# Mutating an antibody Fv against a HARP domain

The target is the HARP domain of *Caenorhabditis elegans* SWI/SNF-related matrix-associated actin-dependent regulator of chromatin subfamily A-like protein 1 homolog.

Target sequence: PTSLIKPTIGVKLKLDIGDRIKIEFYPFHSAVIDLIKQVPSRNYDPAKRSWTVASSDHITISNILKNATAVKVELEPLP

Starting Fv, numbered sequentially along each chain: VH: QVQLQQSGPRLVRPSQTLSLTCAISGDSLSSSNVDWSWIRQSPSRGLEWLGRTFMGGSPYNDYAVSVKSRITVNPDTSRNQFTLQLNSVTPEDTALYYCARAYKGGLGYDFDYWGQGTLVTVSS VL: QSALTQPASVSGSPGQSITISCTGTSSEIGDYDGFSWYQQHPDKAPKVLLYDVSERASGVSSRFSGSKSGNTASLTISGLQAEDQADYHCSSLTKGNLLVFGGGTKLTVL

Structure prediction before any mutation:
């Protein structure tokens, strides 16, 4: 294994119902879950298999994703 | 309906390369919600995840530590299939090999569709 | 050799409830709650029963339920039926985004 080669994870933020931001990421990687869990407003809906954070945490989640160190994040921000 | 159809030789000599193919119908190898794995099963070690490929965005592969030095999983989007190559096989690689689709959850993985299985014997 | 330990076998009578455990090592499994359970009848591929510890896959009977305490996931089958006789496998996400399976448990319905 080479510690200099990090997987690249595409992350897309979308507006969702109830003043939430839906976080989609591909491929699946547990490091992204670790990042989302840093945001207190995070929620996981197992029926939809989806993660959200409150819209008020948009800047917080964006900064956490941009500063990721365990994986390389290619962030598609809110339009 | 998603179906995974496996093909490949069932007898491989020691030191050679084991190659198996998994053809996908009812879904796309490039689907963004899933990734594609090889898993094997033997009486002595049970089920053993070998590796995955993801083609629904920036391509990405992962391999189990135990086989990482010998394995390659090759996606072929034009044929909608993916192959397992396992180099330098020994009789300990004798197993029933499955391909499987993993649906990506937010907490982990579940393998919701499996191929029919291919029993590969590694023997002189 | 597996990071997940299951009993080799369990047995029960029709109508009883049984529980199968799946225990990981704390240093390898982490806190991801990504345990899944599979049922495998002879000569068949495994079929997913539960994902995310307790969520039933489509078409799976409510007699199958799951839980987790610490690094131990549990599968409970209530109202045991003859067709429940099968092998049961757990799996989990590990650190480094890899996957492991338990050694499997043979359930005998007597």
């Amino acid at each position: 294994p080479t510690s200099l080669i990090k997987p690249t994870i595409g992350v897309k933020l979308k507006l969702d119902i109830g003043d939430r931001i839906k976080i989609e990421f591909y491929p699946f990687h547990s490091a992204v879950i670790d990042l989302i869990k840093q945001v207190p407003s995070r929620n996981y809906d197992p029926a939809k298999r989806s993660w959200t954070v409150a819209s008020s945490d948009h800047i917080t989640i964006s900064n956490i994703l941009k500063n990721a160190t365990a994986v390389k994040v290619e962030l598609e921000p809110l339009p | 309906q998603v179906q995974l159809q496996q093909s490949g030789p069932r007898l491989v000599r020691p030191s050679q390369t084991l190659s198996l193919t998994c053809a996908i119908s009812g879904d796309s190898l490039s689907s963004s919600n899933v990734d594609w794995s090889w898993i094997r099963q033997s009486p002595s070690r049970g089920l053993e995840w070998l590796g995955r490929t993801f083609m629904g965005g920036s391509p990405y592969n992962d391999y189990a530590v135990s086989v990482k030095s010998r394995i390659t999983v090759n996606p072929d989007t034009s044929r909608n299939q993916f192959t397992l190559q396992l180099n330098s096989v020994t009789p300990e690689d004798t197993a029933l090999y499955y391909c499987a689709r993993a649906y990506k959850g937010g907490l982990g993985y579940d393998f919701d569709y499996w191929g029919q299985g291919t029993l590969v014997t590694v023997s002189s | 050799q597996s990071a997940l330990t299951q009993p080799a076998s369990v047995s029960g009578s029709p109508g009883q409830s049984i529980t199968i455990s799946c225990t990981g090592t704390s240093s390898e499994i982490g806190d991801y709650d990504g345990f899944s359970w599979y049922q495998q009848h002879p000569d068949k591929a495994p079929k997913v029963l539960l994902y995310d510890v307790s969520e039933r896959a489509s078409g799976v009977s409510s007699r199958f339920s799951g839980s987790k305490s610490g690094n131990t996931a549990s599968l409970t089958i209530s109202g045991l039926q003859a067709e429940d006789q099968a092998d049961y496998h757990c799996s989990s996400l590990t650190k480094g985004n890899l996957l492991v399976f338990g050694g499997g448990t043979k359930l005998t319905v007597l």

All structures and binding effects here are computed predictions, not experimental measurements.

## 1. Heavy-chain Leu107Gln and Tyr109Trp

In the starting design, our first reference, CDR-H3 Leu107 rests against target Tyr44 and Trp51. Heavy-chain Tyr109 lies against target Phe28 and hydrogen-bonds to its backbone.

The variant is expected to be a much stronger binder and becomes the reference. Both new residues keep the same packing partners, and heavy-chain Arg52 takes over the hydrogen bond. Neither mutation can be credited alone.

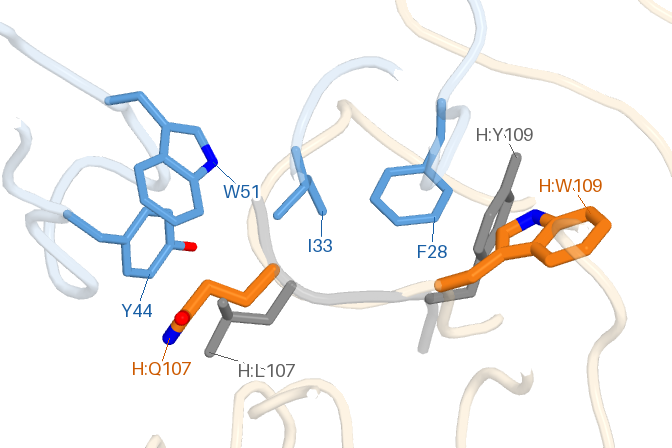
Heavy-chain Leu107Gln and Tyr109Trp, with old side chains gray, new ones orange, and target Phe28, Tyr44 and Trp51 blue. The close-ups each come from a single predicted structure, whose polar contacts are dashed; the text goes by what most predictions agree on, which may be fewer bonds.

## 2. Heavy-chain Ser32Trp, Lys104Tyr, Gly106Met and Gly108Ile

Heavy-chain Gly106 hydrogen-bonds through its backbone to target Trp51. The other three residues only graze the target, around Tyr26, Phe28 and Arg49.

Predicted affinity is far lower, and the reference stays. The antibody cannot be placed reliably, perhaps because the added bulk crowds the interface or distorts the glycine-rich CDR-H3.

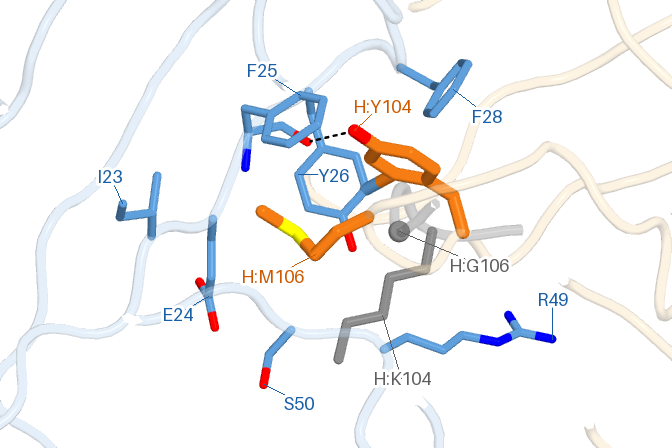
Heavy-chain Gly106Met and Lys104Tyr with target Phe25, Tyr26, Phe28 and Arg49.

## 3. Heavy-chain Asp35Met

Asp35, in CDR-H1, brushes target Pro27 and Phe28.

The mutation is computed to be slightly favorable and is kept. Methionine only skims target Pro27, and the heavy-chain Arg52 hydrogen bond disappears. The benefit may come from removing a charge beside nonpolar residues.

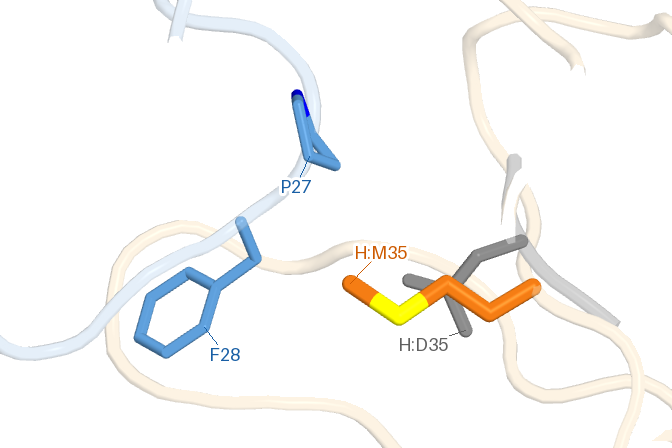
Heavy-chain Asp35Met with target Pro27 and Phe28.

## 4. Heavy-chain Gln107Ala

Heavy-chain Gln107 sits against target Tyr44 and Trp51.

This variant scores far below the reference and is dropped. Alanine still touches target Tyr44 and adds a backbone hydrogen bond to it, but loses Trp51. This aromatic patch probably needs a longer side chain.

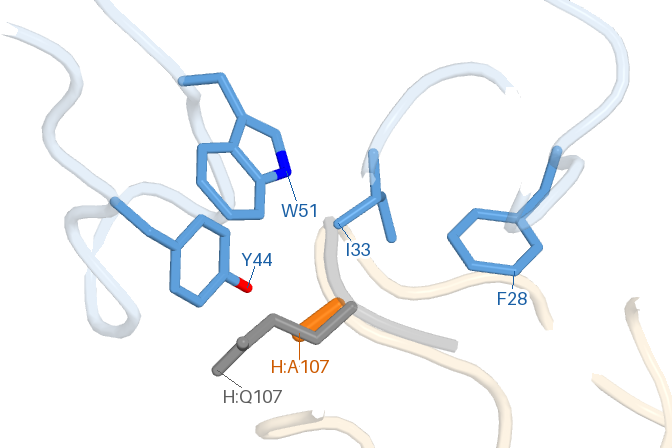
Heavy-chain Gln107Ala with target Tyr44 and Trp51.

## 5. Heavy-chain Gly56Tyr, Lys104Gln, Gln107Arg and Asp110Glu

Gly56, in CDR-H2, has no lasting target contact. In CDR-H3, Lys104 touches target Phe25, Tyr26 and Phe28; Gln107 touches target Tyr44 and Trp51; and Asp110 forms a salt bridge with target Arg49.

Together, the mutations are predicted to stabilize the complex greatly, and all are carried forward. Heavy-chain Tyr56 meets target Gly10 and Tyr26, hydrogen-bonding to the Gly10 backbone and Glu74. Heavy-chain Gln104 hydrogen-bonds to the target backbone at Phe25 and Phe28. Heavy-chain Arg107 retains target Tyr44, and the glutamate preserves the salt bridge. The new hydrogen bonds plausibly help, although this variant isolates no single contribution.

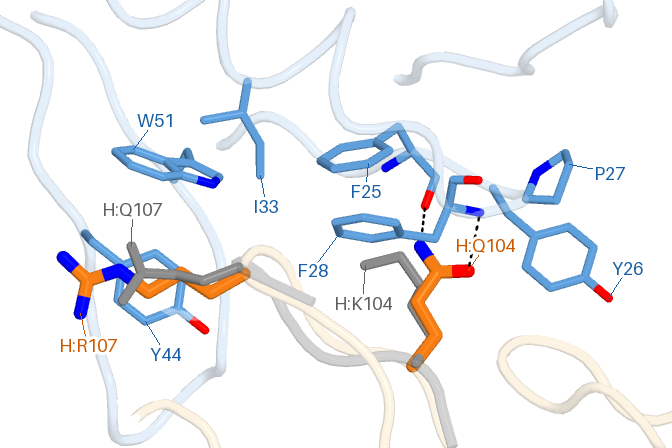
Heavy-chain Lys104Gln and Gln107Arg with target Phe25, Phe28, Tyr44 and Trp51.

## 6. Heavy-chain Tyr56Met and Gly105Glu

Heavy-chain Tyr56 engages target Gly10, Tyr26 and Glu74, while CDR-H3 Gly105 grazes target Phe28 and Arg49.

The variant is expected to be a weaker binder and is set aside. Methionine touches target Thr8 and Tyr26 without tyrosine's hydrogen bonds, and glutamate contacts target Arg49. Losing either the hydroxyl or glycine's flexibility could be responsible.

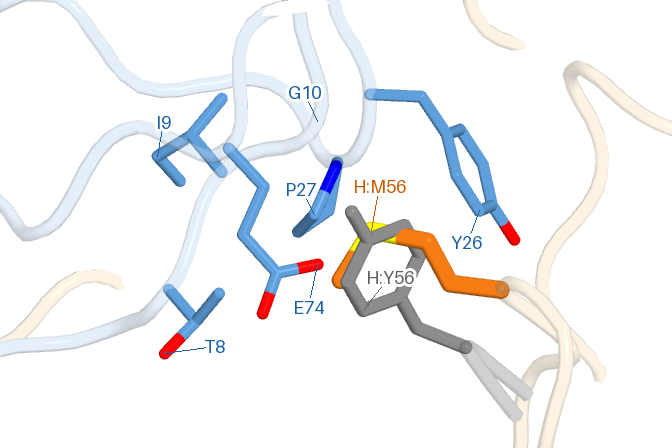
Heavy-chain Tyr56Met with target Thr8, Gly10, Tyr26 and Glu74.

## 7. Heavy-chain Trp109Tyr

Heavy-chain Trp109 leans on target Phe28, and this mutation restores the starting residue.

Predicted affinity is slightly higher, giving a new reference. Tyrosine keeps the same partner, and heavy-chain Met35 now reaches target Tyr26. The smaller ring may fit a little more easily.

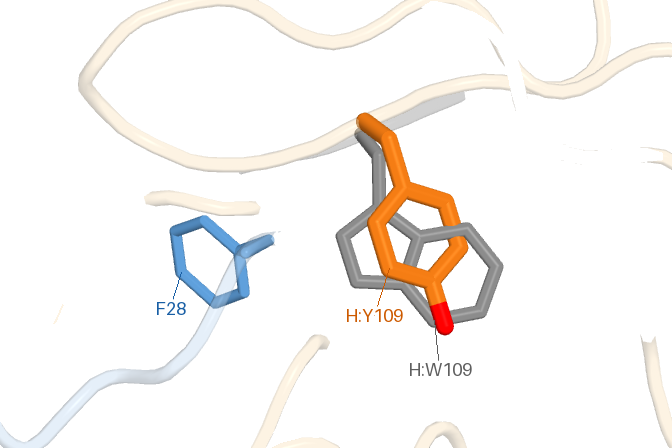
Heavy-chain Trp109Tyr with target Phe28.

## 8. Heavy-chain Asn33Leu and Val34Phe

In CDR-H1, Asn33 lightly touches target Tyr26, to which the backbone of heavy-chain Val34 hydrogen-bonds.

The pair is computed to be strongly unfavorable and is discarded. No dependable binding arrangement emerges. One possibility is that the bulky phenylalanine displaces the loop.

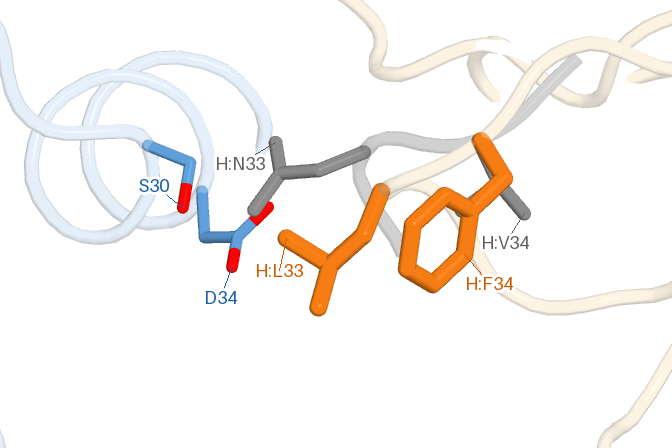
Heavy-chain Asn33Leu and Val34Phe with target Ser30 and Asp34, the old binder superimposed on the new pose.

## 9. Light-chain Gly96His

The backbone of Gly96, in CDR-L3, makes hydrogen bonds with target Ser30.

Histidine is predicted to destabilize the complex, so glycine stays. The new residue holds no steady target contact, suggesting that its side chain prevents the backbone's close approach.

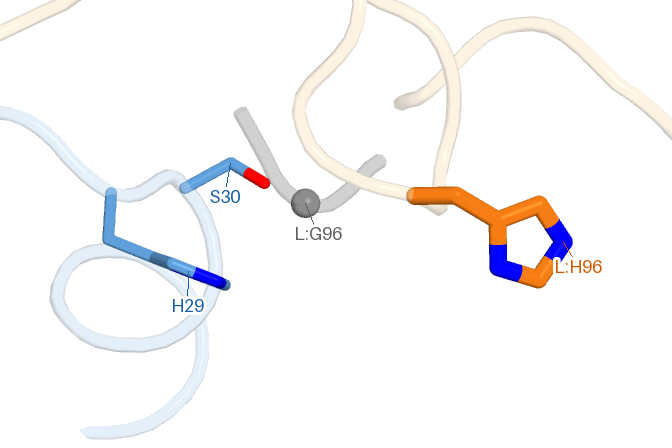
Light-chain Gly96His with target His29 and Ser30.

## 10. Heavy-chain Arg107Pro and Glu110Tyr

Heavy-chain Arg107 lies on target Tyr44, and heavy-chain Glu110 pairs with target Arg49.

Predicted affinity is much lower, and neither mutation is kept. The binding geometry is too uncertain to assign contacts. Proline restricts the backbone and tyrosine cannot form the salt bridge, so either could hurt.

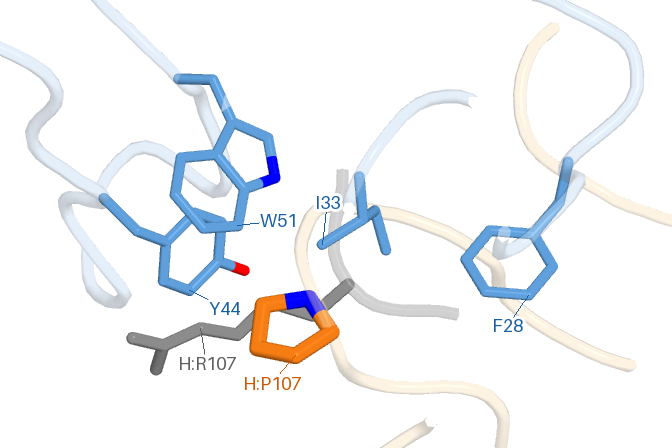
Heavy-chain Arg107Pro with target Tyr44 and Trp51.

## 11. Heavy-chain Phe54Asp and light-chain Tyr32His

CDR-H2 Phe54 covers target Tyr26 and Pro27. CDR-L1 Tyr32 touches target Ser30 and Asp34, hydrogen-bonding to the latter.

The variant scores about level with the reference, which stays. Aspartate keeps only target Pro27, and histidine has no stable partner. New contacts from heavy-chain Met35 and Arg52 to target Phe28 may offset these losses.

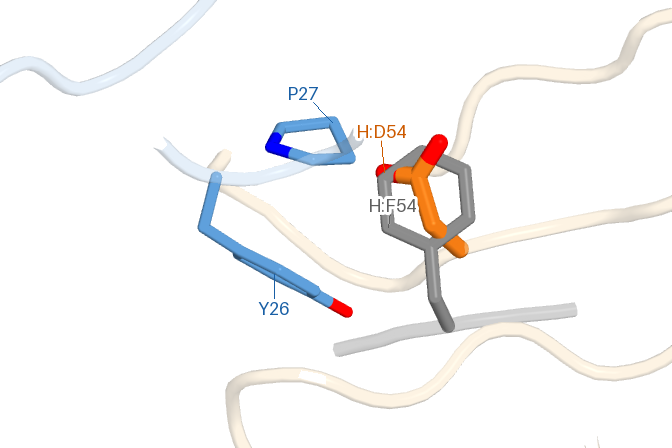
Heavy-chain Phe54Asp with target Tyr26 and Pro27.

## 12. Heavy-chain Tyr109Trp and light-chain Leu93Val

Heavy-chain Tyr109 and CDR-L3 Leu93 both press against target Phe28.

The combination is computed to be unfavorable and is not kept. Both replacements still reach that ring. Tryptophan was already slightly disfavored in variant 7, and the shorter valine may add a cost.

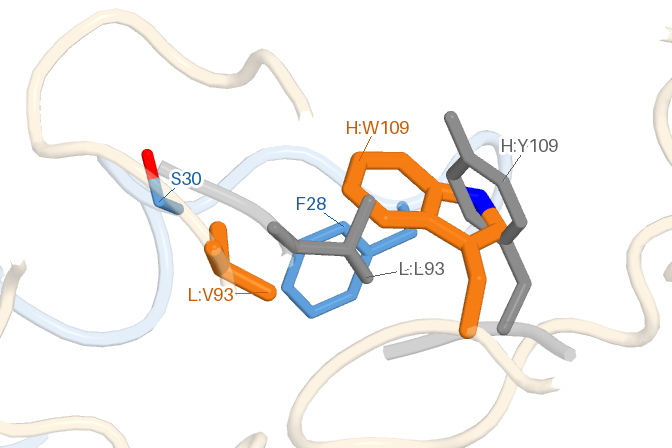
Light-chain Leu93Val and heavy-chain Tyr109Trp with target Phe28 and Ser30.

## 13. Heavy-chain Arg107Gln

Heavy-chain Arg107 has target Tyr44 as its packing partner.

The glutamine variant is expected to be a far weaker binder, so arginine remains. Glutamine touches target Ile33 and Trp51 as well as Tyr44, so breadth of contact does not explain the result. Arginine may offer a cation–π interaction, in which its positive charge is attracted to the face of the aromatic ring.

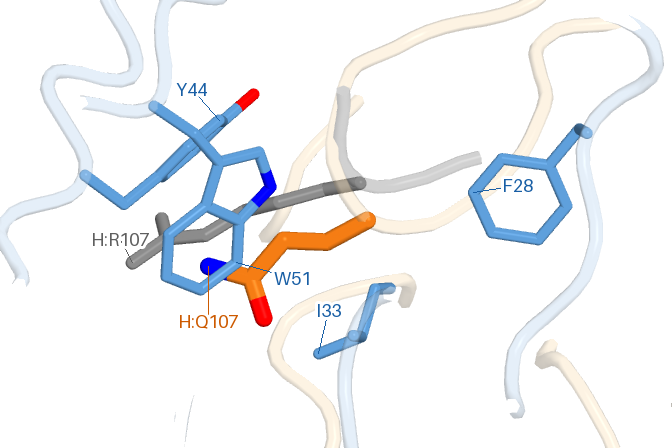
Heavy-chain Arg107Gln with target Ile33, Tyr44 and Trp51.

## 14. Heavy-chain Asn33Arg, Gly105Thr and Arg107His, with light-chain Glu55Gln

Heavy-chain Arg107 rests on target Tyr44. The other contacts are faint: heavy-chain Asn33 with target Tyr26, heavy-chain Gly105 with target Phe28 and Arg49, and CDR-L2 Glu55 with target Pro46.

This variant scores far below the reference and is dropped. Histidine meets target Tyr44 and Trp51, while the other replacements remain marginal. Exchanging arginine for a shorter, mostly neutral residue is a plausible cause, though not an isolated one.

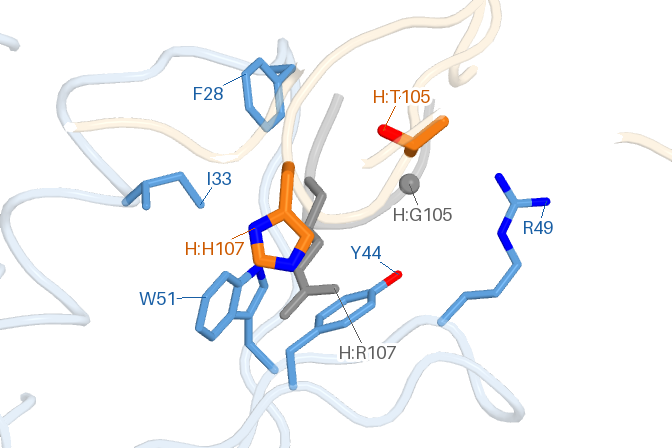
Heavy-chain Arg107His and Gly105Thr with target Phe28, Tyr44, Arg49 and Trp51.

## What the predictions favor

Variant 7 is the best overall, with predicted affinity far higher than the start. It carries heavy-chain Asp35Met, Gly56Tyr, Lys104Gln, Leu107Arg and Asp110Glu, and its interface is modelled with confidence.

Final sequence: VH: QVQLQQSGPRLVRPSQTLSLTCAISGDSLSSSNVMWSWIRQSPSRGLEWLGRTFMYGSPYNDYAVSVKSRITVNPDTSRNQFTLQLNSVTPEDTALYYCARAYQGGRGYEFDYWGQGTLVTVSS VL: QSALTQPASVSGSPGQSITISCTGTSSEIGDYDGFSWYQQHPDKAPKVLLYDVSERASGVSSRFSGSKSGNTASLTISGLQAEDQADYHCSSLTKGNLLVFGGGTKLTVL

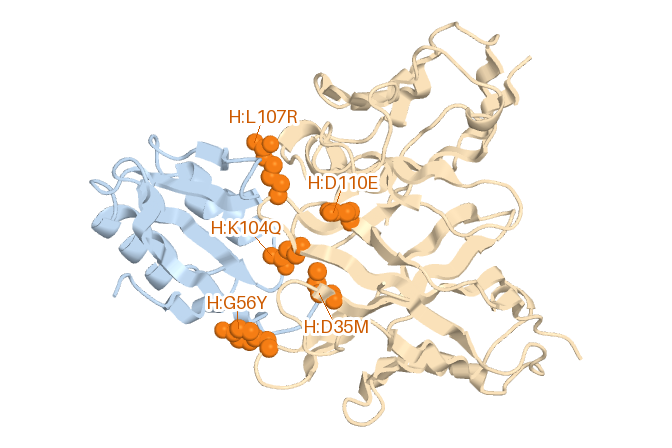
The final complex, with the target pale blue, the binder pale orange, and side chains that differ from the start as orange spheres.

The clearest predicted preference is for long, positively charged arginine at heavy-chain 107, against target Tyr44. Glycine is favored at light-chain 96, where the backbone meets target Ser30. Heavy-chain Met35 and Tyr109 bring small advantages beside target Tyr26 and Phe28.

Support for three other heavy-chain residues comes only from combined mutations. Tyr56 offers a ring and hydroxyl near target Tyr26 and Glu74, Gln104 an amide for the target backbone, and Glu110 a negative charge for target Arg49.

The predictions disfavor short or neutral residues at heavy-chain 107 and, less certainly, bulk at the CDR-H3 glycines or large hydrophobic replacements at heavy-chain 33 and 34.